The target was a toxin from the bacterium Rheinheimera, possibly a single domain of it, and the binder was a 113-residue nanobody. The site was a mostly helical surface with a short stretch of strand beside it.

Target sequence: MLTLQLSEQSKEDLTVIADFTLAEFGEYQAYIYYQQLLKMFDLLCTQPLLGKDCSDIRTGVRRIVHRSHCIYYRVKGDTLLILRILSRWQDPLAKLR

Starting nanobody: EVQLVESGGGVVQPGGSLRLSCVASRIPSSNYIIAWYRQTPGNQRDWLATIFFSSSAIYADSVKGRFTVSRDNAKNTVYLQMNSLRPEDTALYYCRDMINNYWGQGTLVTVSS

The predicted pose of the binder on its target:
Amino acid sequence: MLTLQLSEQSKEDLTVIADFTLAEFGEYQAYIYYQQLLKMFDLLCTQPLLGKDCSDIRTGVRRIVHRSHCIYYRVKGDTLLILRILSRWQDPLAKLR
Amino acid sequence: EVQLVESGGGVVQPGGSLRLSCVASRIPSSNYIIAWYRQTPGNQRDWLATIFFSSSAIYADSVKGRFTVSRDNAKNTVYLQMNSLRPEDTALYYCRDMINNYWGQGTLVTVSS
Repeated sequence: MLTLQLSEQSKEDLTVIADFTLAEFGEYQAYIYYQQLLKMFDLLCTQPLLGKDCSDIRTGVRRIVHRSHCIYYRVKGDTLLILRILSRWQDPLAKLR
Repeated sequence: EVQLVESGGGVVQPGGSLRLSCVASRIPSSNYIIAWYRQTPGNQRDWLATIFFSSSAIYADSVKGRFTVSRDNAKNTVYLQMNSLRPEDTALYYCRDMINNYWGQGTLVTVSS
């Protein structure tokens, strides 16, 4: 329903994730994980309230966990904006500020 | 109306090279992730390679070392460089926008003497 957009930072995050999963699991598994992540984005476009409210980090921000990563996003008009895709071990305050 | 257009297919001899192009006309430059697939008659589409927003790319084992994917953001174009072509590389080649889940029309590559 909503239109998907990725921030410039989240595009870089996807590249980092691809490099990491390639190094750890090989190219086919990196491809599969990446496809699953993109499917999660599609799900959020239809059900944007699935993620947990993270207004303590930034007003309007929501978070959903997918495997080893947290997807940080917000709704802006008719747009679902992916802000960051961080490892669950990264400090979101340092990356979202 | 058509967002991805493949080109560069043709007839080439075994051991030859071809460069395929995938032009993205909907979104400028680096706002997409492109994968290449190929399909032979009676079979499903096989994944070959994916290039991410940067030049980082991943490859299927069957083409690793022979095929290289690259991006020219100024032309909104992704290339598939195919070297050391074999008759089994004969197929219809597609590019796919992984963000928007859109497929091109395909370009035919025939490797034969």

Residues are numbered sequentially along each chain, without an antibody numbering scheme. At the start, the nanobody's CDR2 loop lay across target residues including K11, A18, D19, L22 and Y34. CDR3 reached the target's L6 and L38, while the framework met its E27 and Y31.

Every structure was modelled and every binding outcome is a prediction, with nothing measured. Each variant was built on, and compared with, the best design so far, called the template.

## Variant 1: F53S

F53S in CDR2 weakened predicted binding. The phenylalanine had rested against the target's L6, K11 and L14, whereas the serine variant could not be placed on the target with confidence. This template probably relied on that nonpolar contact, with nothing else making up for its loss.

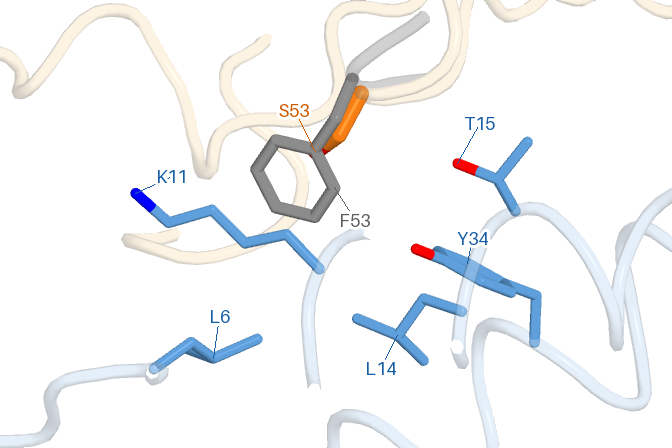
F53S laid onto the earlier design's pose near target L6, K11 and L14, with the old side chain gray, the new one orange and target residues blue. Throughout, dashed lines are the polar contacts of just the one model drawn; some don't hold up in repeat predictions, and the text doesn't count them.

## Variant 2: A57K

With A57K, also in CDR2, predicted binding was stronger, and this became the template. Alanine had made no consistent contact, and lysine only grazed the target's L22. Elsewhere, binder T50 gained a hydrogen bond and packing with target Y34, and binder Y37 settled against target Y31, while binder F53 left target L14. The benefit may have been indirect.

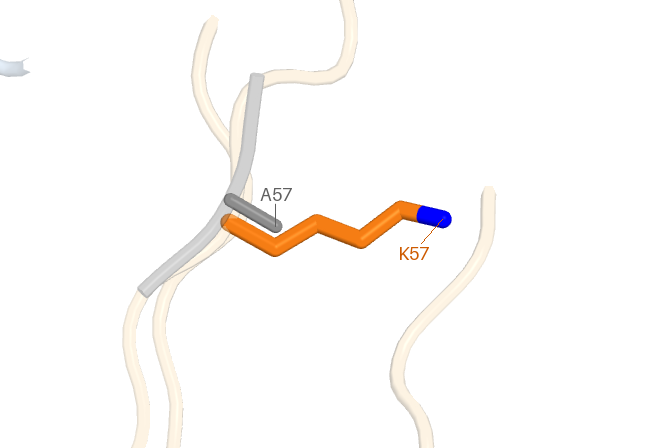
A57K, with no target residue close enough to be drawn.

## Variant 3: S56T

The CDR2 mutation S56T strengthened predicted binding and was carried forward. Threonine preserved serine's hydrogen bond to the target's D19 and also packed against that residue. Its extra methyl group plausibly improved the fit, despite some lost framework packing on target Y28 and Y31.

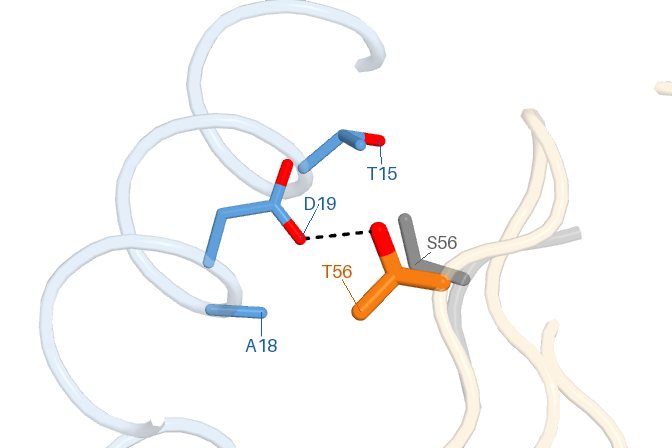
S56T beside target T15, A18 and D19.

## Variant 4: M98D/I99L

M98D/I99L in CDR3 gave stronger predicted binding, and both mutations joined the template. Methionine had packed against the target's Y34 and Q35. Aspartate, a good hydrogen-bond acceptor, bonded to both and packed against target Y34 and L38. Leucine kept isoleucine's contact with target L6, and binder I33 gained packing on target Y34. The new bonds are an appealing explanation, but neither mutation was tested alone.

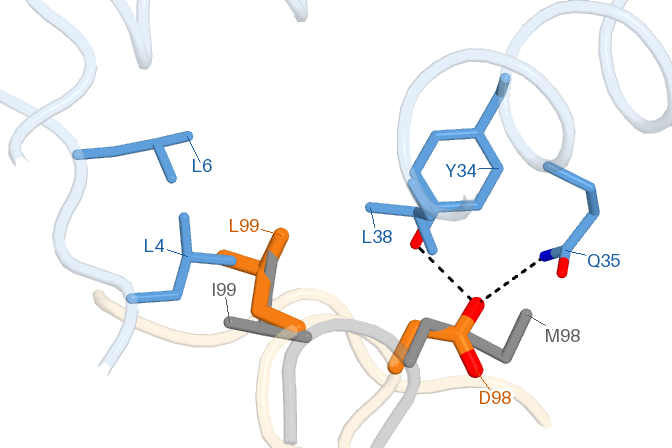
M98D/I99L with target L4, L6, Y34, Q35 and L38.

## Variant 5: D98I/N100R

Predicted binding was much weaker with D98I/N100R in CDR3. Isoleucine still touched the target's L38 but could not reproduce aspartate's hydrogen bonds to target Y34 and Q35. Binder position 100 had no stable contact before or after. The lost bonds were the likelier cause, though arginine's effect cannot be separated.

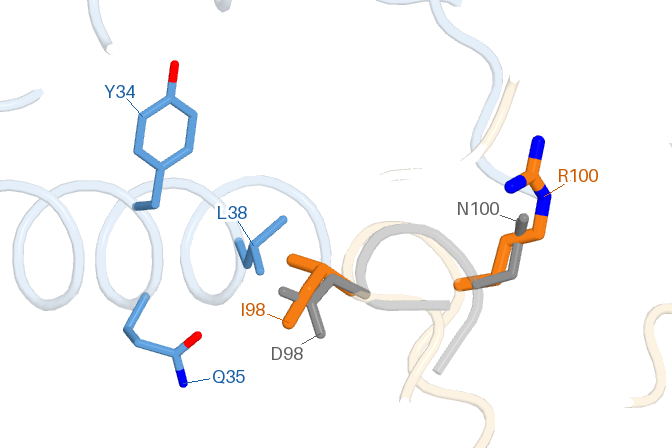
D98I/N100R near target Y34, Q35 and L38.

## Variant 6: L99D

L99D in CDR3 made predicted binding far weaker. Aspartate stayed against the target's L6 and formed a hydrogen bond to target Y34, but binder D98 lost its own bond to that tyrosine. Putting a charge against leucine, right beside another aspartate, was probably costly.

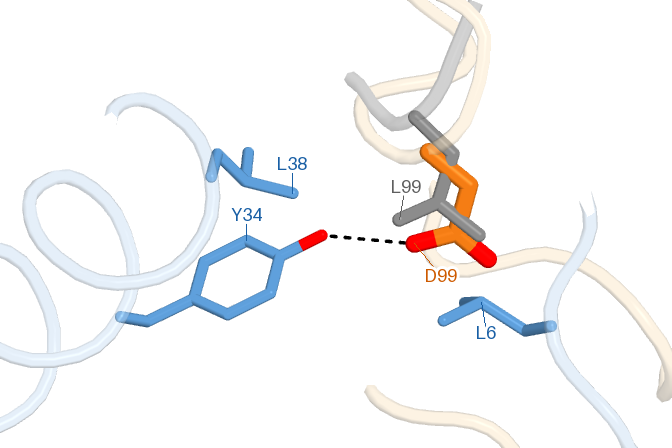
L99D among target L6, Y34 and L38.

## Variant 7: S55G

The CDR2 substitution S55G led to weaker predicted binding. Neither residue held a contact with the target, and neighboring binder S54 actually gained packing on target T15. The contacts do not explain the result, although glycine may have loosened the loop.

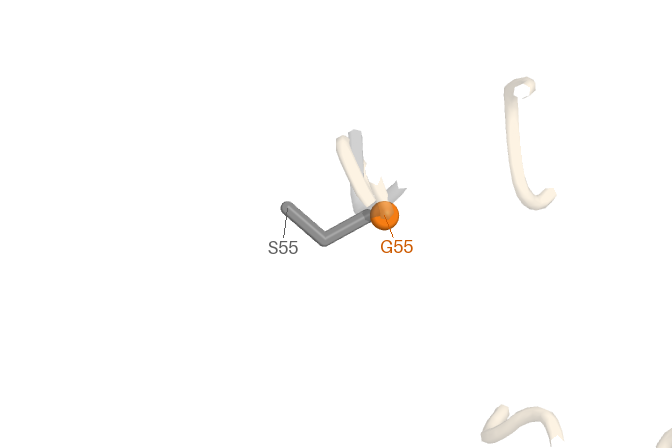
S55G, with no target residue near enough to show.

## Variant 8: K57F/I58V

Pairing K57F/I58V in CDR2 weakened predicted binding. Phenylalanine, like lysine, only brushed the target's L22 and E27. Isoleucine had packed against target L22, A30 and Y31, whereas the shorter valine packed only on E27. Poorer filling of that nonpolar patch could account for the result, as could the lost positive charge.

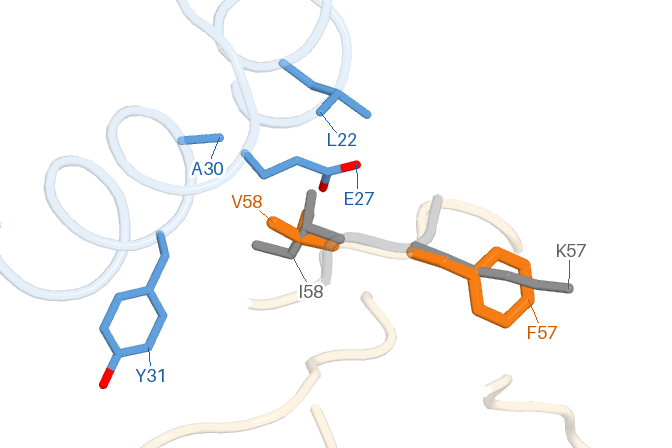
K57F/I58V with target L22, E27, A30 and Y31.

## Variant 9: F52Y

Predicted binding came out weaker for F52Y in CDR2. Both rings packed against the target's A18 and Y34, but the added hydroxyl found no hydrogen-bond partner on the target, and binder D98 lost its bond to target Y34. A polar tip may suit this spot poorly.

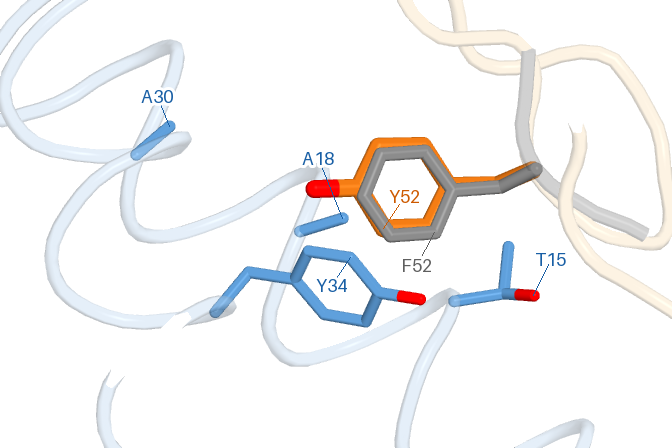
F52Y near target T15, A18, A30 and Y34.

## Variant 10: N31T/I58R/Y59H

N31T/I58R/Y59H, spanning CDR1 and CDR2, left predicted binding much weaker. In the template, binder N31 had grazed the target's K11, I58 had covered target L22, A30 and Y31, and Y59 had made a backbone hydrogen bond to target E27. The variant had no reliable modelled position. Arginine on a nonpolar patch is a reasonable suspect, but it was not isolated.

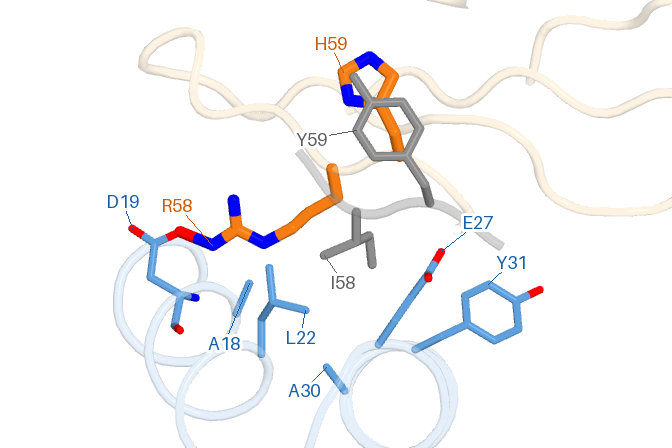
I58R/Y59H near target L22, E27, A30 and Y31.

## Variant 11: I34M/F53G/I58L

For I34M/F53G/I58L, in CDR1 and CDR2, predicted binding was stronger, and the trio was carried forward. Binder position 34 stayed out of contact. Leucine retained isoleucine's packing on the target's L22 and A30, exchanging target Y31 for Y34.

Glycine gave up phenylalanine's contact with target K11. However, binder Y32 now packed against K11 and formed hydrogen bonds to its backbone and to target T15. Removing one ring may have made room for another, a compensation not seen with F53S, though no single mutation can be credited.

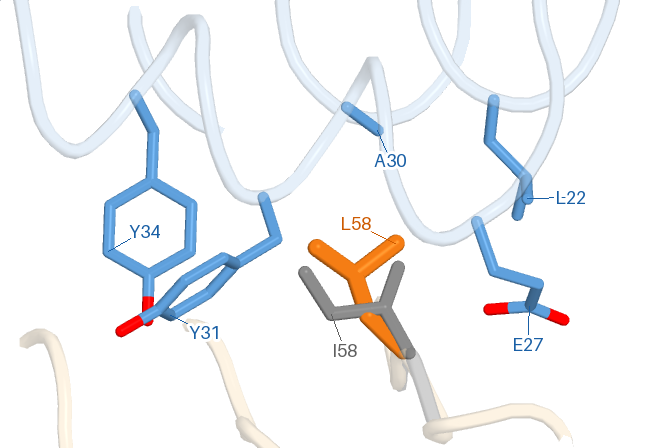
I58L among target L22, E27, A30, Y31 and Y34.

## Variant 12: T56A/Y59F/L99P

Combining T56A/Y59F/L99P across CDR2 and CDR3 made predicted binding far weaker. Alanine lost threonine's hydrogen bond to the target's D19, and the bond from binder position 59 to target E27 vanished. Proline reached beyond target L6 to L14, L38 and F41, but the nanobody shifted, and binder Y32 lost its hold on target K11 and T15. The new packing apparently could not replace the lost polar anchors.

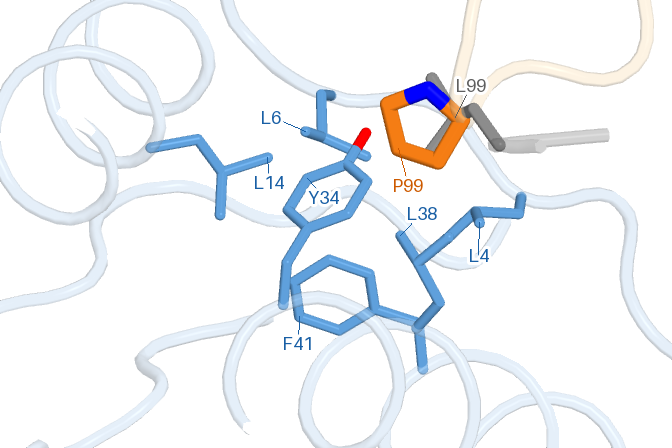
L99P with target L4, L6, L14, Y34, L38 and F41.

## Variant 13: Y32N

Y32N in CDR1 produced weaker predicted binding. Asparagine made a hydrogen bond to the target's K11 but lacked tyrosine's packing there and its bond to target T15. Binder T50 and T56 also lost their bonds to target Y34 and D19, suggesting that the ring had helped seat the wider interface.

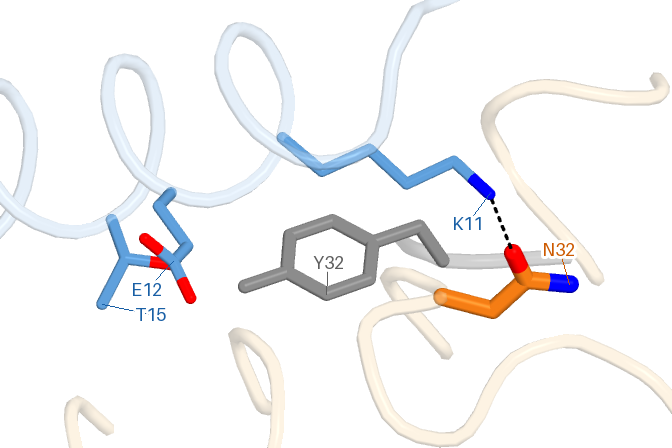
Y32N beside target K11, E12 and T15.

## Variant 14: Y32R/Y59F/R96K

Predicted binding was weaker with Y32R/Y59F/R96K, which touched all three CDRs. Arginine kept none of binder Y32's contacts, perhaps disfavored by the like charge of target K11. Phenylalanine preserved the backbone bond to target E27, while R96K removed a faint touch on target Q35. As with Y32N, the bonds from binder T50 and T56 disappeared, pointing toward position 32.

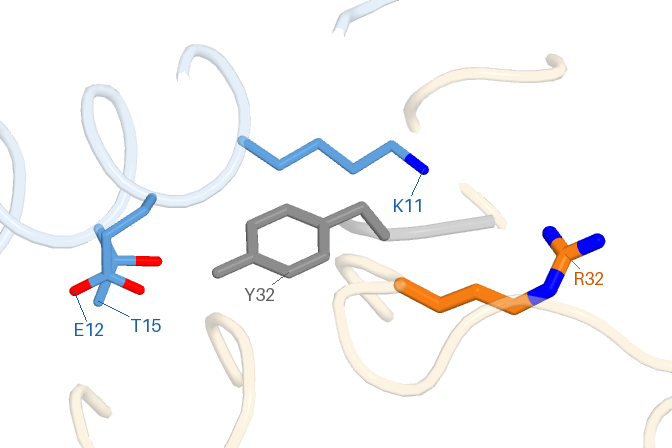
Y32R near target K11, E12 and T15.

## Variant 15: K57R

K57R in CDR2 left predicted binding essentially unchanged, so the template kept lysine. Both side chains only skimmed the target's L22 and E27. At this peripheral position, either long, positively charged residue seemed to serve.

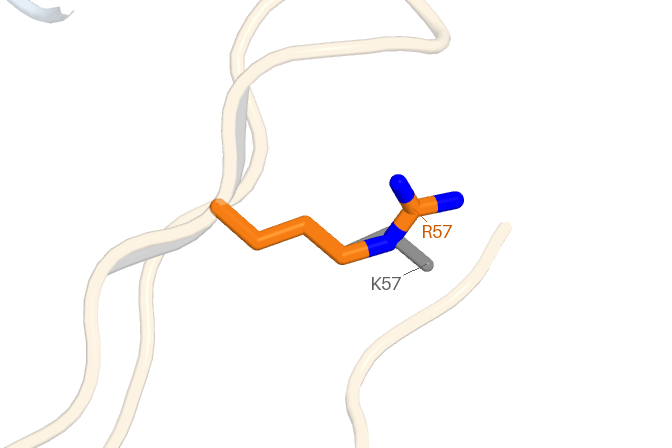
K57R, with no target residue within drawing range.

## Variant 16: Y59F

On its own, Y59F in CDR2 made little difference to predicted binding and was not adopted. The backbone hydrogen bond to the target's E27 survived, as expected for a bond that does not use the tyrosine hydroxyl. This suggests that the other mutations drove the losses in variants 12 and 14.

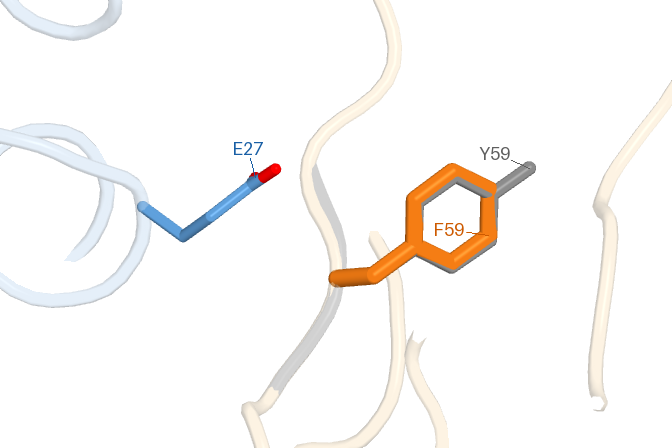
Y59F beside target E27.

## Variant 17: T50D

With T50D in CDR2, predicted binding weakened. Threonine had both packed against the target's Y34 and formed a hydrogen bond with it, while aspartate only grazed target Y31 and Y34. A small, neutral side chain probably fitted better beside these rings than a charged one.

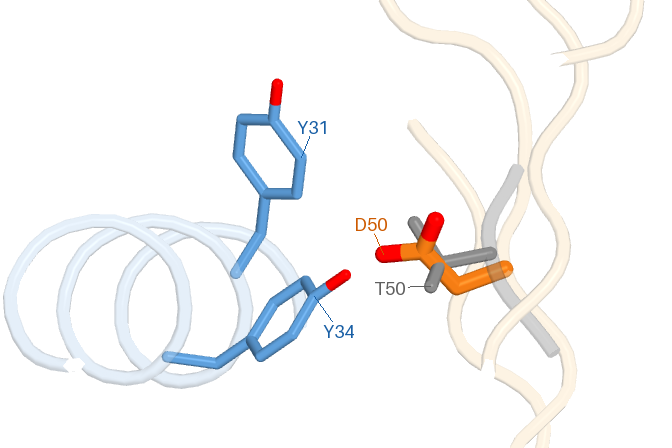
T50D next to target Y31 and Y34.

## Variant 18: Y32H/F52L/Y59F

Y32H/F52L/Y59F, in CDR1 and CDR2, held predicted binding about level, and the template stayed. Histidine reproduced tyrosine's packing on the target's K11 and its bonds to the K11 backbone and T15. Leucine covered target A18 and Y34 as phenylalanine had, and the backbone bond to target E27 persisted. Each replacement seemed to preserve the chemistry its position needed.

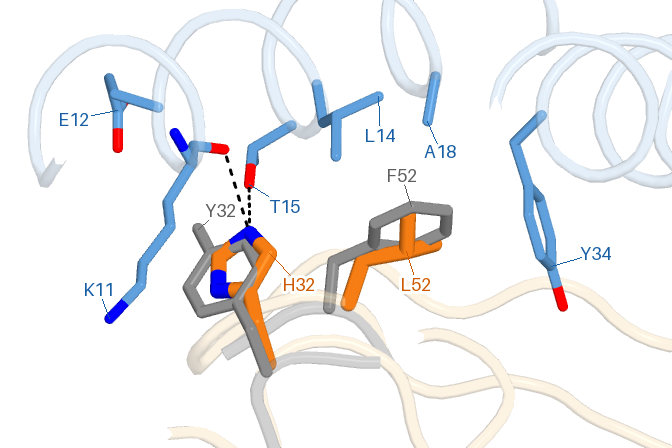
Y32H/F52L with target K11, T15, A18 and Y34.

## Variant 19: F52W/S55A/T56D

Predicted binding was far weaker for F52W/S55A/T56D in CDR2. Tryptophan kept the packing on the target's A18 and Y34 and extended to T15, while alanine lost serine's light touch on T15. Aspartate replaced threonine's hydrogen bond to target D19 with a negative charge close to that acidic residue. Repulsion is the likeliest explanation, though the other mutations may have contributed.

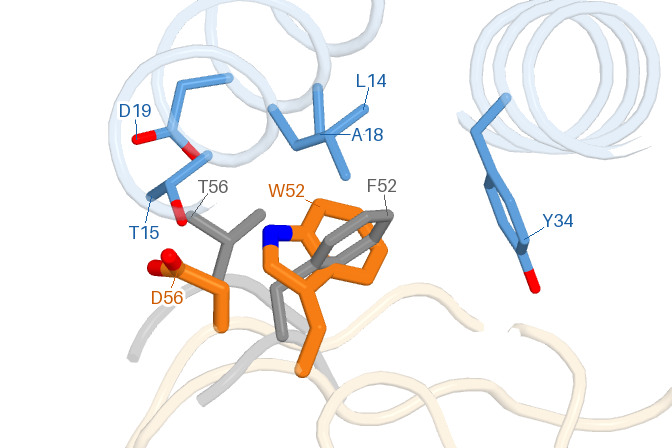
F52W/T56D near target T15, A18, D19 and Y34.

## What the target wants

The best design was variant 11, carrying I34M/F53G/S56T/A57K/I58L/M98D/I99L. Its predicted binding was much stronger than that of the starting nanobody, and its interface was modelled with confidence.

Final nanobody: EVQLVESGGGVVQPGGSLRLSCVASRIPSSNYIMAWYRQTPGNQRDWLATIFGSSTKLYADSVKGRFTVSRDNAKNTVYLQMNSLRPEDTALYYCRDDLNNYWGQGTLVTVSS

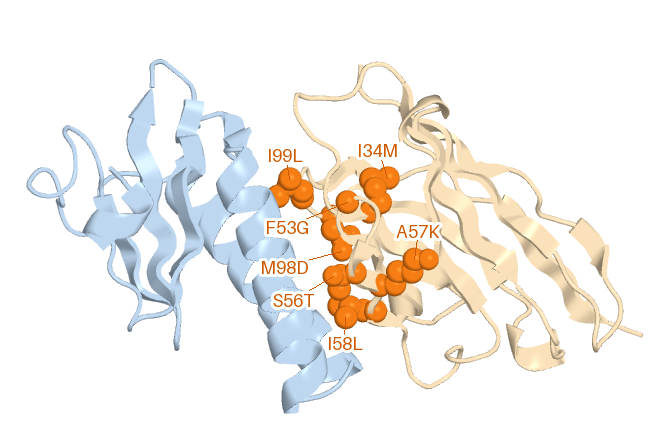
The whole final complex, with the target pale blue, the binder pale orange and side chains that differ from the start as orange spheres.

The predictions favored a binder that surrounded the target's Y34. Binder T50 and D98 formed hydrogen bonds to it, with D98 also bonding to target Q35, while binder I33, F52 and L58 packed around it. Nonpolar side chains suited binder positions 52 (phenylalanine or leucine), 58 (leucine or isoleucine) and 99 (leucine or isoleucine, against target L6).

Around that core, the models favored threonine at binder position 56 for target D19, and lysine or arginine at 57. With glycine at 53, they preferred a hydrogen-bonding ring at 32, tyrosine or histidine, to engage target K11 and T15. Binder position 59 met target E27 through its backbone and accepted tyrosine or phenylalanine. In the framework, Y37 and W47 held target Y31, and K64 formed a salt bridge with target E27.

The predictions argued against aspartate at binder positions 50 and 99, tyrosine at 52, glycine at 55, asparagine at 32, and removing the ring at 53 with nothing to take its place. Evidence from combined mutations also counted against acid at 56, arginine at 32 or 58, and giving up the hydrogen bonds at 56 or 98.